# Design review: a nanobody against an Spx/MgsR regulator

The surface covered by this nanobody was a largely helical patch of leucines and methionines, bordered by polar and charged side chains. It belongs to an Spx/MgsR family transcriptional regulator from Bacillota.

Target sequence: MALLFIEYPKCSTCQKAKRWLDSRAIAYEDRHIVEENPTEEELTAWIQKSGMPIKKFWNTSGQLYRQMELSRKLPEMSLEDQIKLLSTNGMLCKRPILVGEDFVLTGFREKEWEERISR

Starting nanobody: EVQLVESGGGLVQPGGSLRLSCAASGFTFRSSIMGWFRQAPGQEREFVAWIVIKSGLPYYSDSAKGRFTISRDNAKNTVYLQMNSLKPEDTGVYFCAKAEKDSDDSDDGFSWGQGTQVTVSS

Folding the sequences together gives this model.
């Protein structure tokens, strides 16, 4: 089955991940995280499928994250409210996001991706 | 083209109140996160408040909590900052801000209006 690769083309980490996928001839659907940002429904499903805490879906190194003081605000917010905020602006989301049939990964770590994709 | 036009600044005595307005155009207002930042003379620009326009969910800096209220009017595409119990330390240029959804070669952040001067002095 095709993988869904959600990425920001200007992001160097996303560019590295894309080159890694292409060099291994791995098929994927390419989706722009700003033009088609994750929805509340998608984020709810992806967080559940991933088994990861919602923190892994936040772009904690981003300027919006810092300027909105989210490191201080998010611990006070419910999961539902965090998902709602996360779905308002794709630049708030950790990228890339790789969605497979039975996994979701955020950020690019070559060893982690290799283990999940099997070749 | 994105435009953010601030108004409502002025000279006020300590303990006084001002209401800042920011008229926004050139983007989908209702799906935005907007806020206010300020810059005192010789200081870096600092966060004051932000609001999720759709839900009305606000967040305030420690210095703003309890004295300032951010709000919006969807019909007018306008964000407000009600500032009460003003102190001389609140003096500065107040900038309306919009969270960018896409930026050039850098990480995203807020874009700014031209600002409106607030001076709190006796």
């Amino acid at each position: 089955m095709a993988l869904l690769f959600i990425e920001y083309p200007k992001c160097s980490t996303c560019q590295k991940a894309k080159r890694w996928l292409d060099s291994r001839a791995i098929a994927y659907e390419d989706r722009h995280i700003v033009e088609e940002n994750p929805t509340e429904e998608e984020l709810t499903a992806w967080i559940q499928k991933s088994g990861m805490p919602i923190k892994k879906f936040w772009n904690t190194s981003g300027q919006l994250y810092r300027q909105m003081e989210l490191s201080r605000k998010l611990p006070e917010m419910s999961l539902e409210d965090q998902i709602k905020l996360l779905s308002t602006n794709g630049m708030l989301c950790k990228r890339p996001i790789l969605v497979g049939e039975d996994f979701v990964l955020t950020g690019f770590r070559e060893k982690e991706w290799e283990e999940r994709i099997s070749r | 083209e994105v435009q953010l036009v601030e108004s409502g600044g002025g000279l006020v005595q300590p303990g006084g109140s001002l209401r800042l307005s920011c008229a926004a155009s050139g983007f989908t207002f209702r799906s935005s996160i907007m806020g206010w930042f300020r810059q005192a003379p010789g200081q870096e620009r600092e966060f004051v408040a932000w609001i999720v326009i759709k839900s009305g969910l606000p967040y305030y800096s420690d210095s703003a909590k309890g004295r300032f209220t951010i709000s919006r009017d969807n019909a007018k595409n306008t964000v407000y900052l009600q500032m009460n119990s003003l102190k001389p330390e609140d003096t500065g240029v107040y900038f309306c801000a919009k969270a960018e959804k896409d930026s050039d070669d850098s990480d995203d952040g807020f874009s700014w209006g031209q600002g409106t001067q607030v001076t709190v002095s006796s």

Nothing here was measured; structures and outcomes alike came from computational prediction. Numbering is sequential along each chain and follows no antibody scheme.

At the start, CDR3 lay across target Q63, L64, Q67 and M68, while binder I33 and W50 also met M68. Framework F37, F47 and D62 engaged target Q67, E69 and R72, respectively.

## CDR3 and the helix around target L64

The first design combined A99M, E100N, D107H and D108V. Binder A99 and D108 had rested on target L64, D107 had met target Q63, and the E100 backbone had hydrogen-bonded to target N89. The set was expected to weaken binding greatly. M99 reached target L64, M68, N89 and L92, and N100 kept the backbone bond, but H107 and V108 made little contact. Binder F110 lost its backbone bond to target Q67, and D102 its links to target Y8 and K10. The methionine may have displaced the loop, though it was not tested alone.

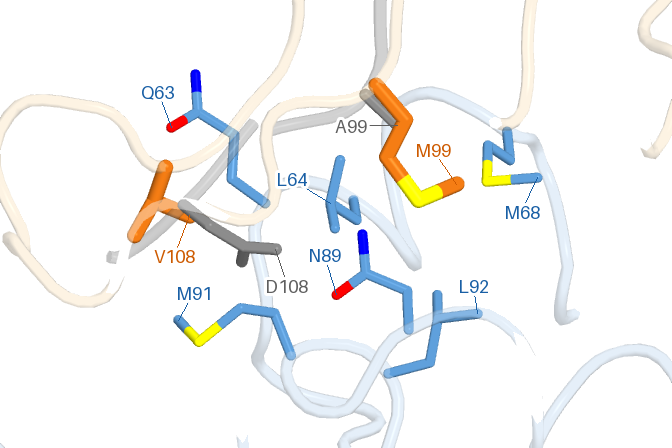
A99M and D108V near target Q63, L64, M68 and N89, with old side chains gray, new ones orange and target residues blue. Throughout, dashed lines are the polar contacts of just the one model drawn; a bond that most other predictions lack is treated as absent in the text.

D102G, D107L, D108G and F110A were next made in the starting design. Binder D102 had bonded to target Y8 and K10, D107 and D108 had met target Q63 and L64, and F110 had covered target L64, Q67 and M68. The predicted grip loosened sharply. No reliable placement emerged, so contacts could not explain why; losing the ring and adding flexible glycines were both plausible causes.

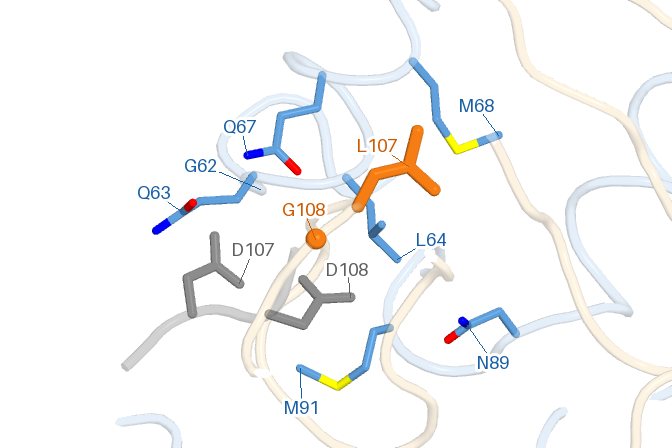
D107L and D108G, laid onto the earlier pose, near target Q63, L64, Q67 and M91.

## CDR2 and the flanks of CDR3

I53E changed a CDR2 residue that had no stable target contact. The computed verdict was strongly destabilizing for binding. The binder's position became uncertain, leaving the cause unclear, although a charge near target L85 might have been costly to bury.

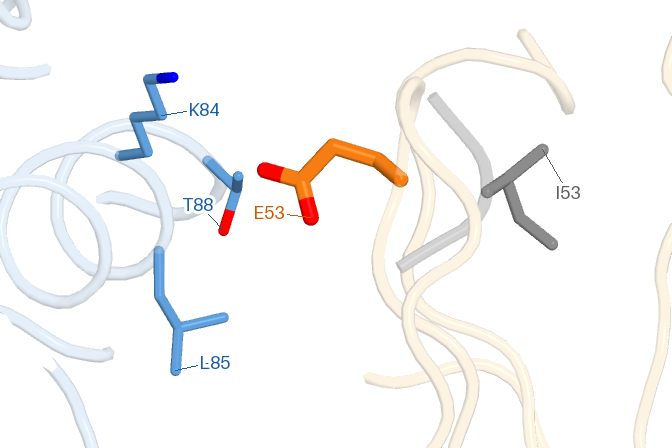
I53E, laid onto the earlier pose, beside target K84, L85 and T88.

Another design joined L57A, Y59H, K101V and G109I. Binder L57 and Y59 had made no lasting contact, K101 had brushed target V34, T88, N89 and M91, and G109 had grazed target Q63, L64 and Q67. This was a far weaker predicted hit than the running best. The binder shifted: H59 met target M68, and V101 met target Y8, C11, M91 and R95, while A57 and I109 held nothing steadily. Binder I33 left target M68, W50 lost its hydrogen bond there, and F47 left target E69. The new contacts apparently could not replace the old.

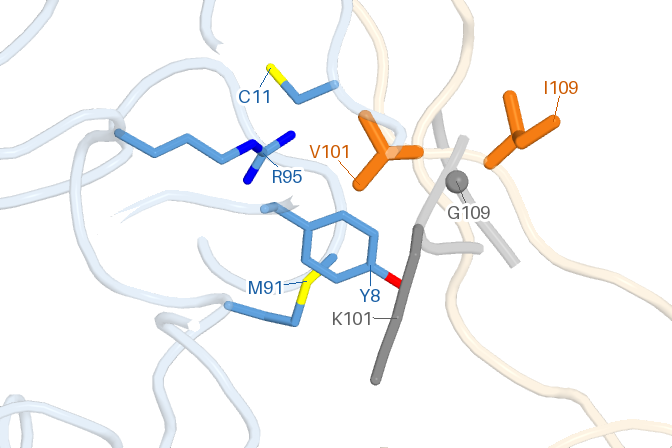
K101V and G109I, with the old binder laid onto the new pose and target Y8, C11, M91 and R95 drawn.

## CDR3 from its base to its tip

G109L alone replaced the glycine that skimmed target Q63, L64 and Q67. Once it was in the sequence, predicted affinity was much lower. No dependable pose remained. As with isoleucine, the loop may have lacked room for the side chain or needed glycine's backbone freedom.

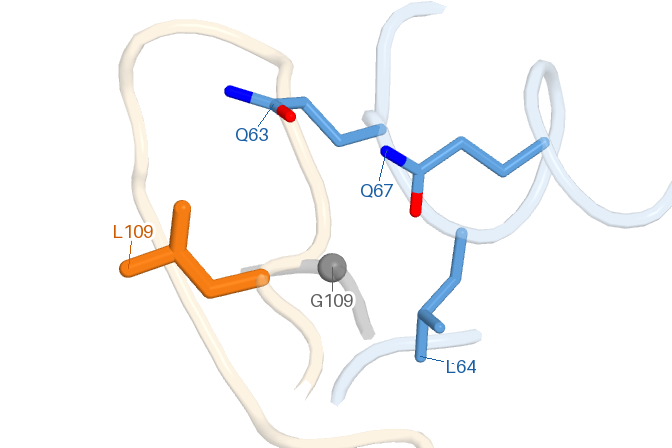
G109L, laid onto the earlier pose, beside target Q63, L64 and Q67.

A99V, E100I, D102S and F110M came together. Binder A99 and F110 had shared target L64, while E100 and D102 had supplied polar links to target N89, Y8 and K10. The combination was expected to weaken binding severely. The complex could not be modelled with confidence, and no single change could be blamed.

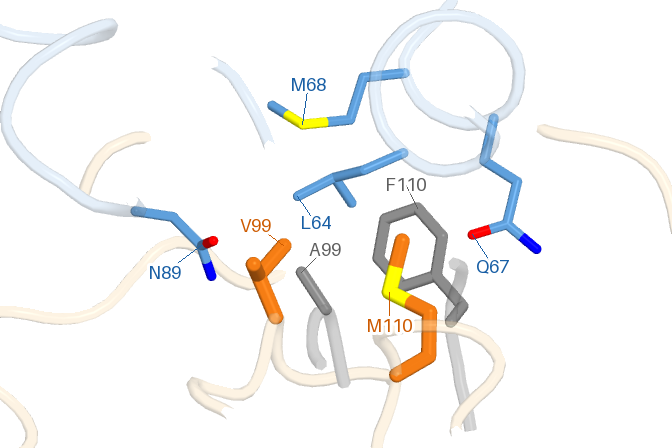
F110M and A99V near target L64, Q67, M68 and N89.

A99V was then tried alone, enlarging the methyl group that sat against target L64. The modelled grip loosened greatly, with no trustworthy pose. Valine branches close to the backbone and probably crowded a space suited to alanine.

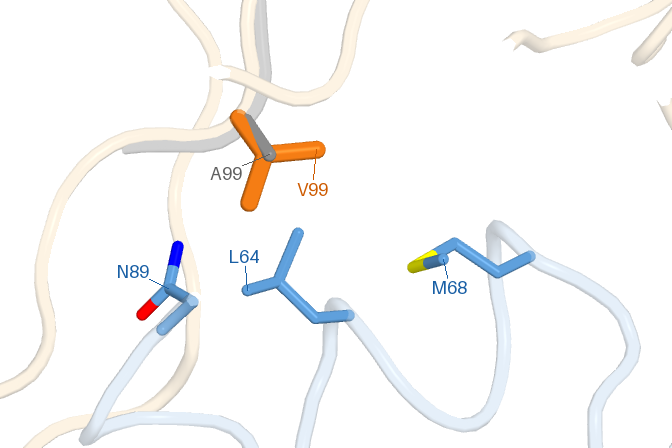
A99V, laid onto the earlier pose, near target L64, M68 and N89.

F110L exchanged the ring lying over target L64, Q67 and M68 for a smaller aliphatic group. The prediction judged it heavily destabilizing for binding, and gave no convincing placement. Hydrophobicity alone seemed insufficient; the broad, flat ring probably mattered.

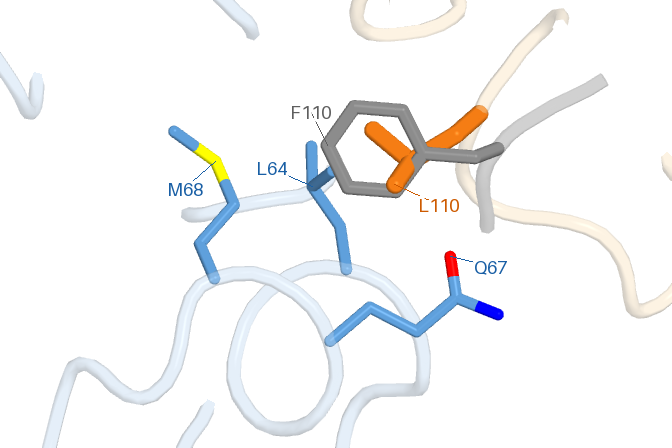
F110L beside target L64, Q67 and M68.

D102S, still on the starting design, replaced the aspartate that hydrogen-bonded to target Y8 and formed a salt bridge with target K10. This binder was a stronger predicted hit and became the running best. S102 only brushed target Y8, V34 and M91, while binder K101 settled against target N89. An exposed salt bridge may barely repay the cost of shedding water, and serine perhaps let the loop sit more comfortably.

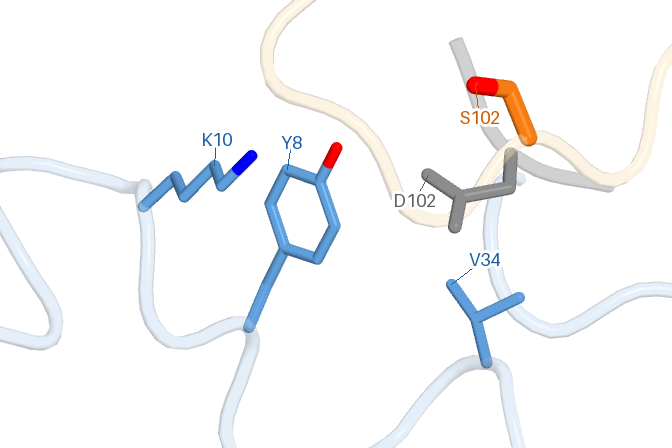
D102S near target Y8, K10 and V34.

## The CDR2 edge near target K73

P58I was added to the D102S design, replacing a proline in faint contact with target K73. With it in place, predicted affinity was higher, and the change was kept. The I58 backbone hydrogen-bonded to target K73, although binder K101 lost its contact with target N89. Removing proline's ring frees the backbone and restores its amide hydrogen, either of which could have helped this strand meet the target.

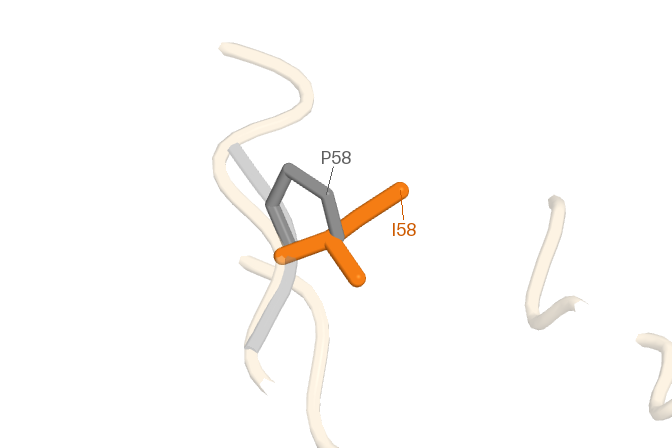
P58I, with no target residue near enough to be drawn.

G56S added a small polar side chain where glycine had made no regular contact. It was expected to leave binding about as it was, and was not adopted. S56 likewise stayed clear of the target. Binder L57 gained target D81 while Y59 lost target E69, possibly an even trade.

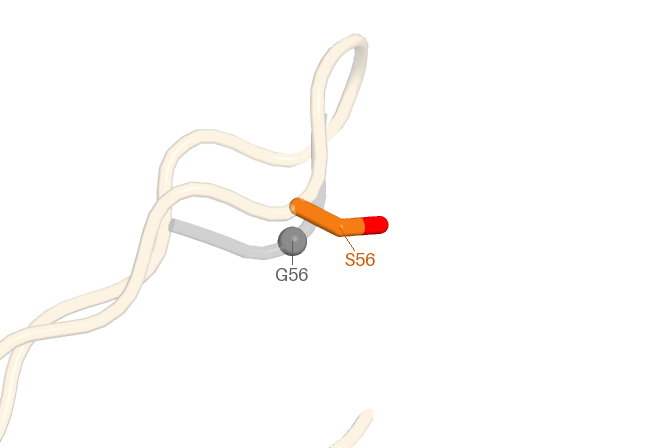
G56S, with no target residue within drawing range.

## The loops around target M68 and L85

I33L, S106G, D108M and F110I were tried together. In the running best, I33 had touched target M68, S106 had grazed target Y8, D108 had skimmed target Q63 and Q67, and F110 had spanned target L64, Q67 and M68. The predicted grip slackened drastically. L33 added target L85, but G106 and M108 offered little, and I110 retained only packing against target Q67. Binder W50 and I58 lost their hydrogen bonds, despite new contacts nearby. Loss of the ring was a likely contributor, given F110L.

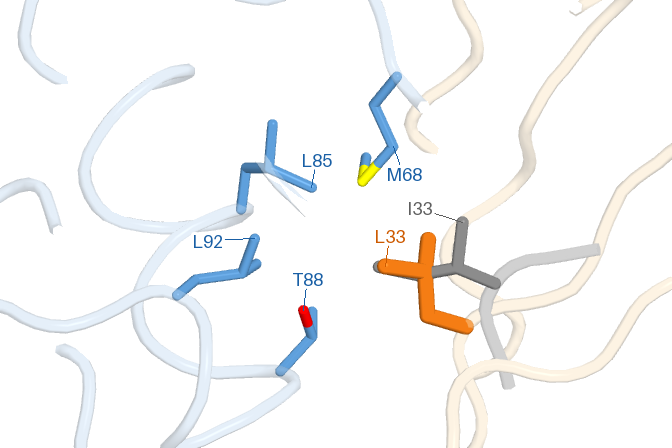
I33L among target M68, L85, T88 and L92.

Another design combined S32Y, V52A, G56S and E100R. Binder S32 and G56 had lacked steady contacts, V52 had lightly touched target L85 and T88, and E100 had bonded to target N89 through its backbone. The computed verdict was stabilizing for binding, and all four entered the running best. R100 kept that bond, A52 grazed target L85, and Y32 and S56 stayed unengaged. Elsewhere, binder I53 met target T88, L57 met target D81, and D108 replaced D107 in bonding to the target Q63 backbone, while W50 left target K73. The benefit was probably indirect, through loop positioning, and could not be assigned to one change.

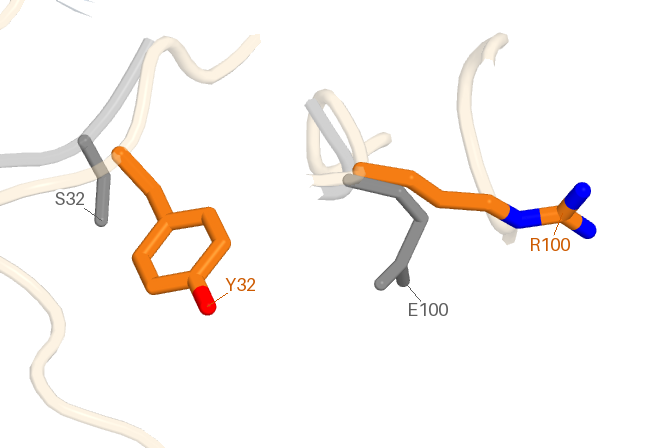
E100R and S32Y, with no target residue close enough to show.

A99V was revisited in this background, where alanine still rested on target L64. The binder was a weaker predicted hit than the running best. V99 touched target L64 and M68, and K101 regained target N89, but D108 lost its hold on target Q63 and M91. Extra bulk again seemed to disturb the rest of the loop.

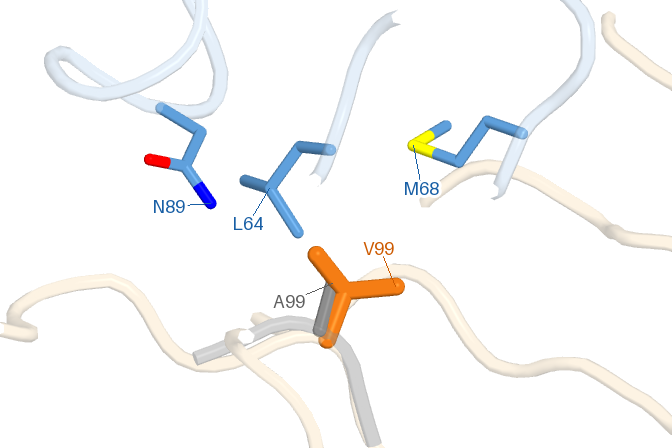
A99V beside target L64, M68 and N89.

A52L, K54I, S102G and F110L were made in the same running best. Binder A52 had brushed target L85, K54 target K84, and S102 target V34 and M91, while F110 had covered target L64, Q67 and M68. With these changes, predicted affinity was far lower. L52 lay against target L85 and T88, while I54 and G102 made little or no contact. L110 kept its backbone bond but lost target M68, and binder Y59 traded target E69 for M77. The missing ring was again a plausible cause, though not isolated here.

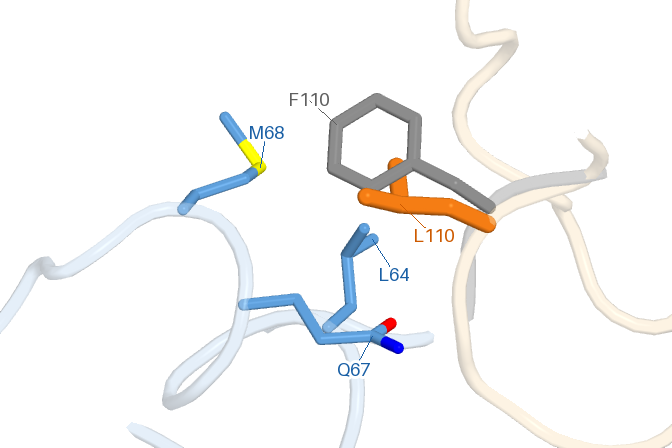
F110L near target L64, Q67 and M68.

## The whole interface

The best design carried S32Y, V52A, G56S, P58I, E100R and D102S. It was predicted to bind far better than the start, with a confidently modelled interface.

Final nanobody: EVQLVESGGGLVQPGGSLRLSCAASGFTFRSYIMGWFRQAPGQEREFVAWIAIKSSLIYYSDSAKGRFTISRDNAKNTVYLQMNSLKPEDTGVYFCAKARKSSDDSDDGFSWGQGTQVTVSS

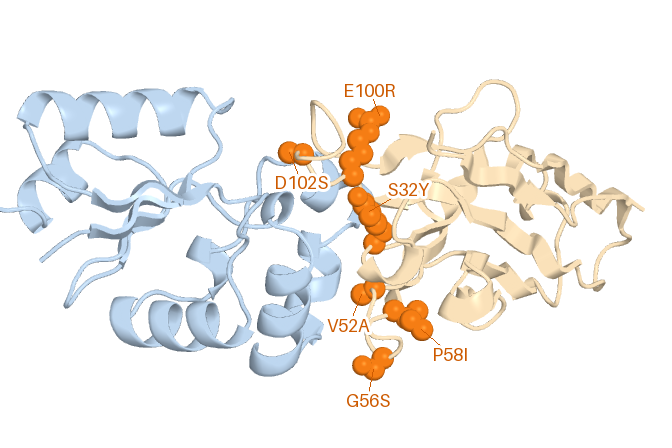
The final complex, with the target pale blue, the binder pale orange and side chains that differ from the start as orange spheres.

The predictions favored a close hydrophobic fit over target L64, Q67, M68 and L85, supplied by binder aromatics F110, W50 and F37, aliphatic I33 and small A99. Around it, binder I53 and L57 covered target T88, D81 and L85, and F47 and Y59 met target E69. Polar anchors joined binder D62 to target R72, D108 to target Q63, and the backbones at 58 and 100 to target K73 and N89.

They also favored isoleucine over proline at binder position 58, and serine over aspartate at 102, even at the cost of a salt bridge. They argued against bulk at 99 or 109, glutamate at 53, and every tested replacement of F110.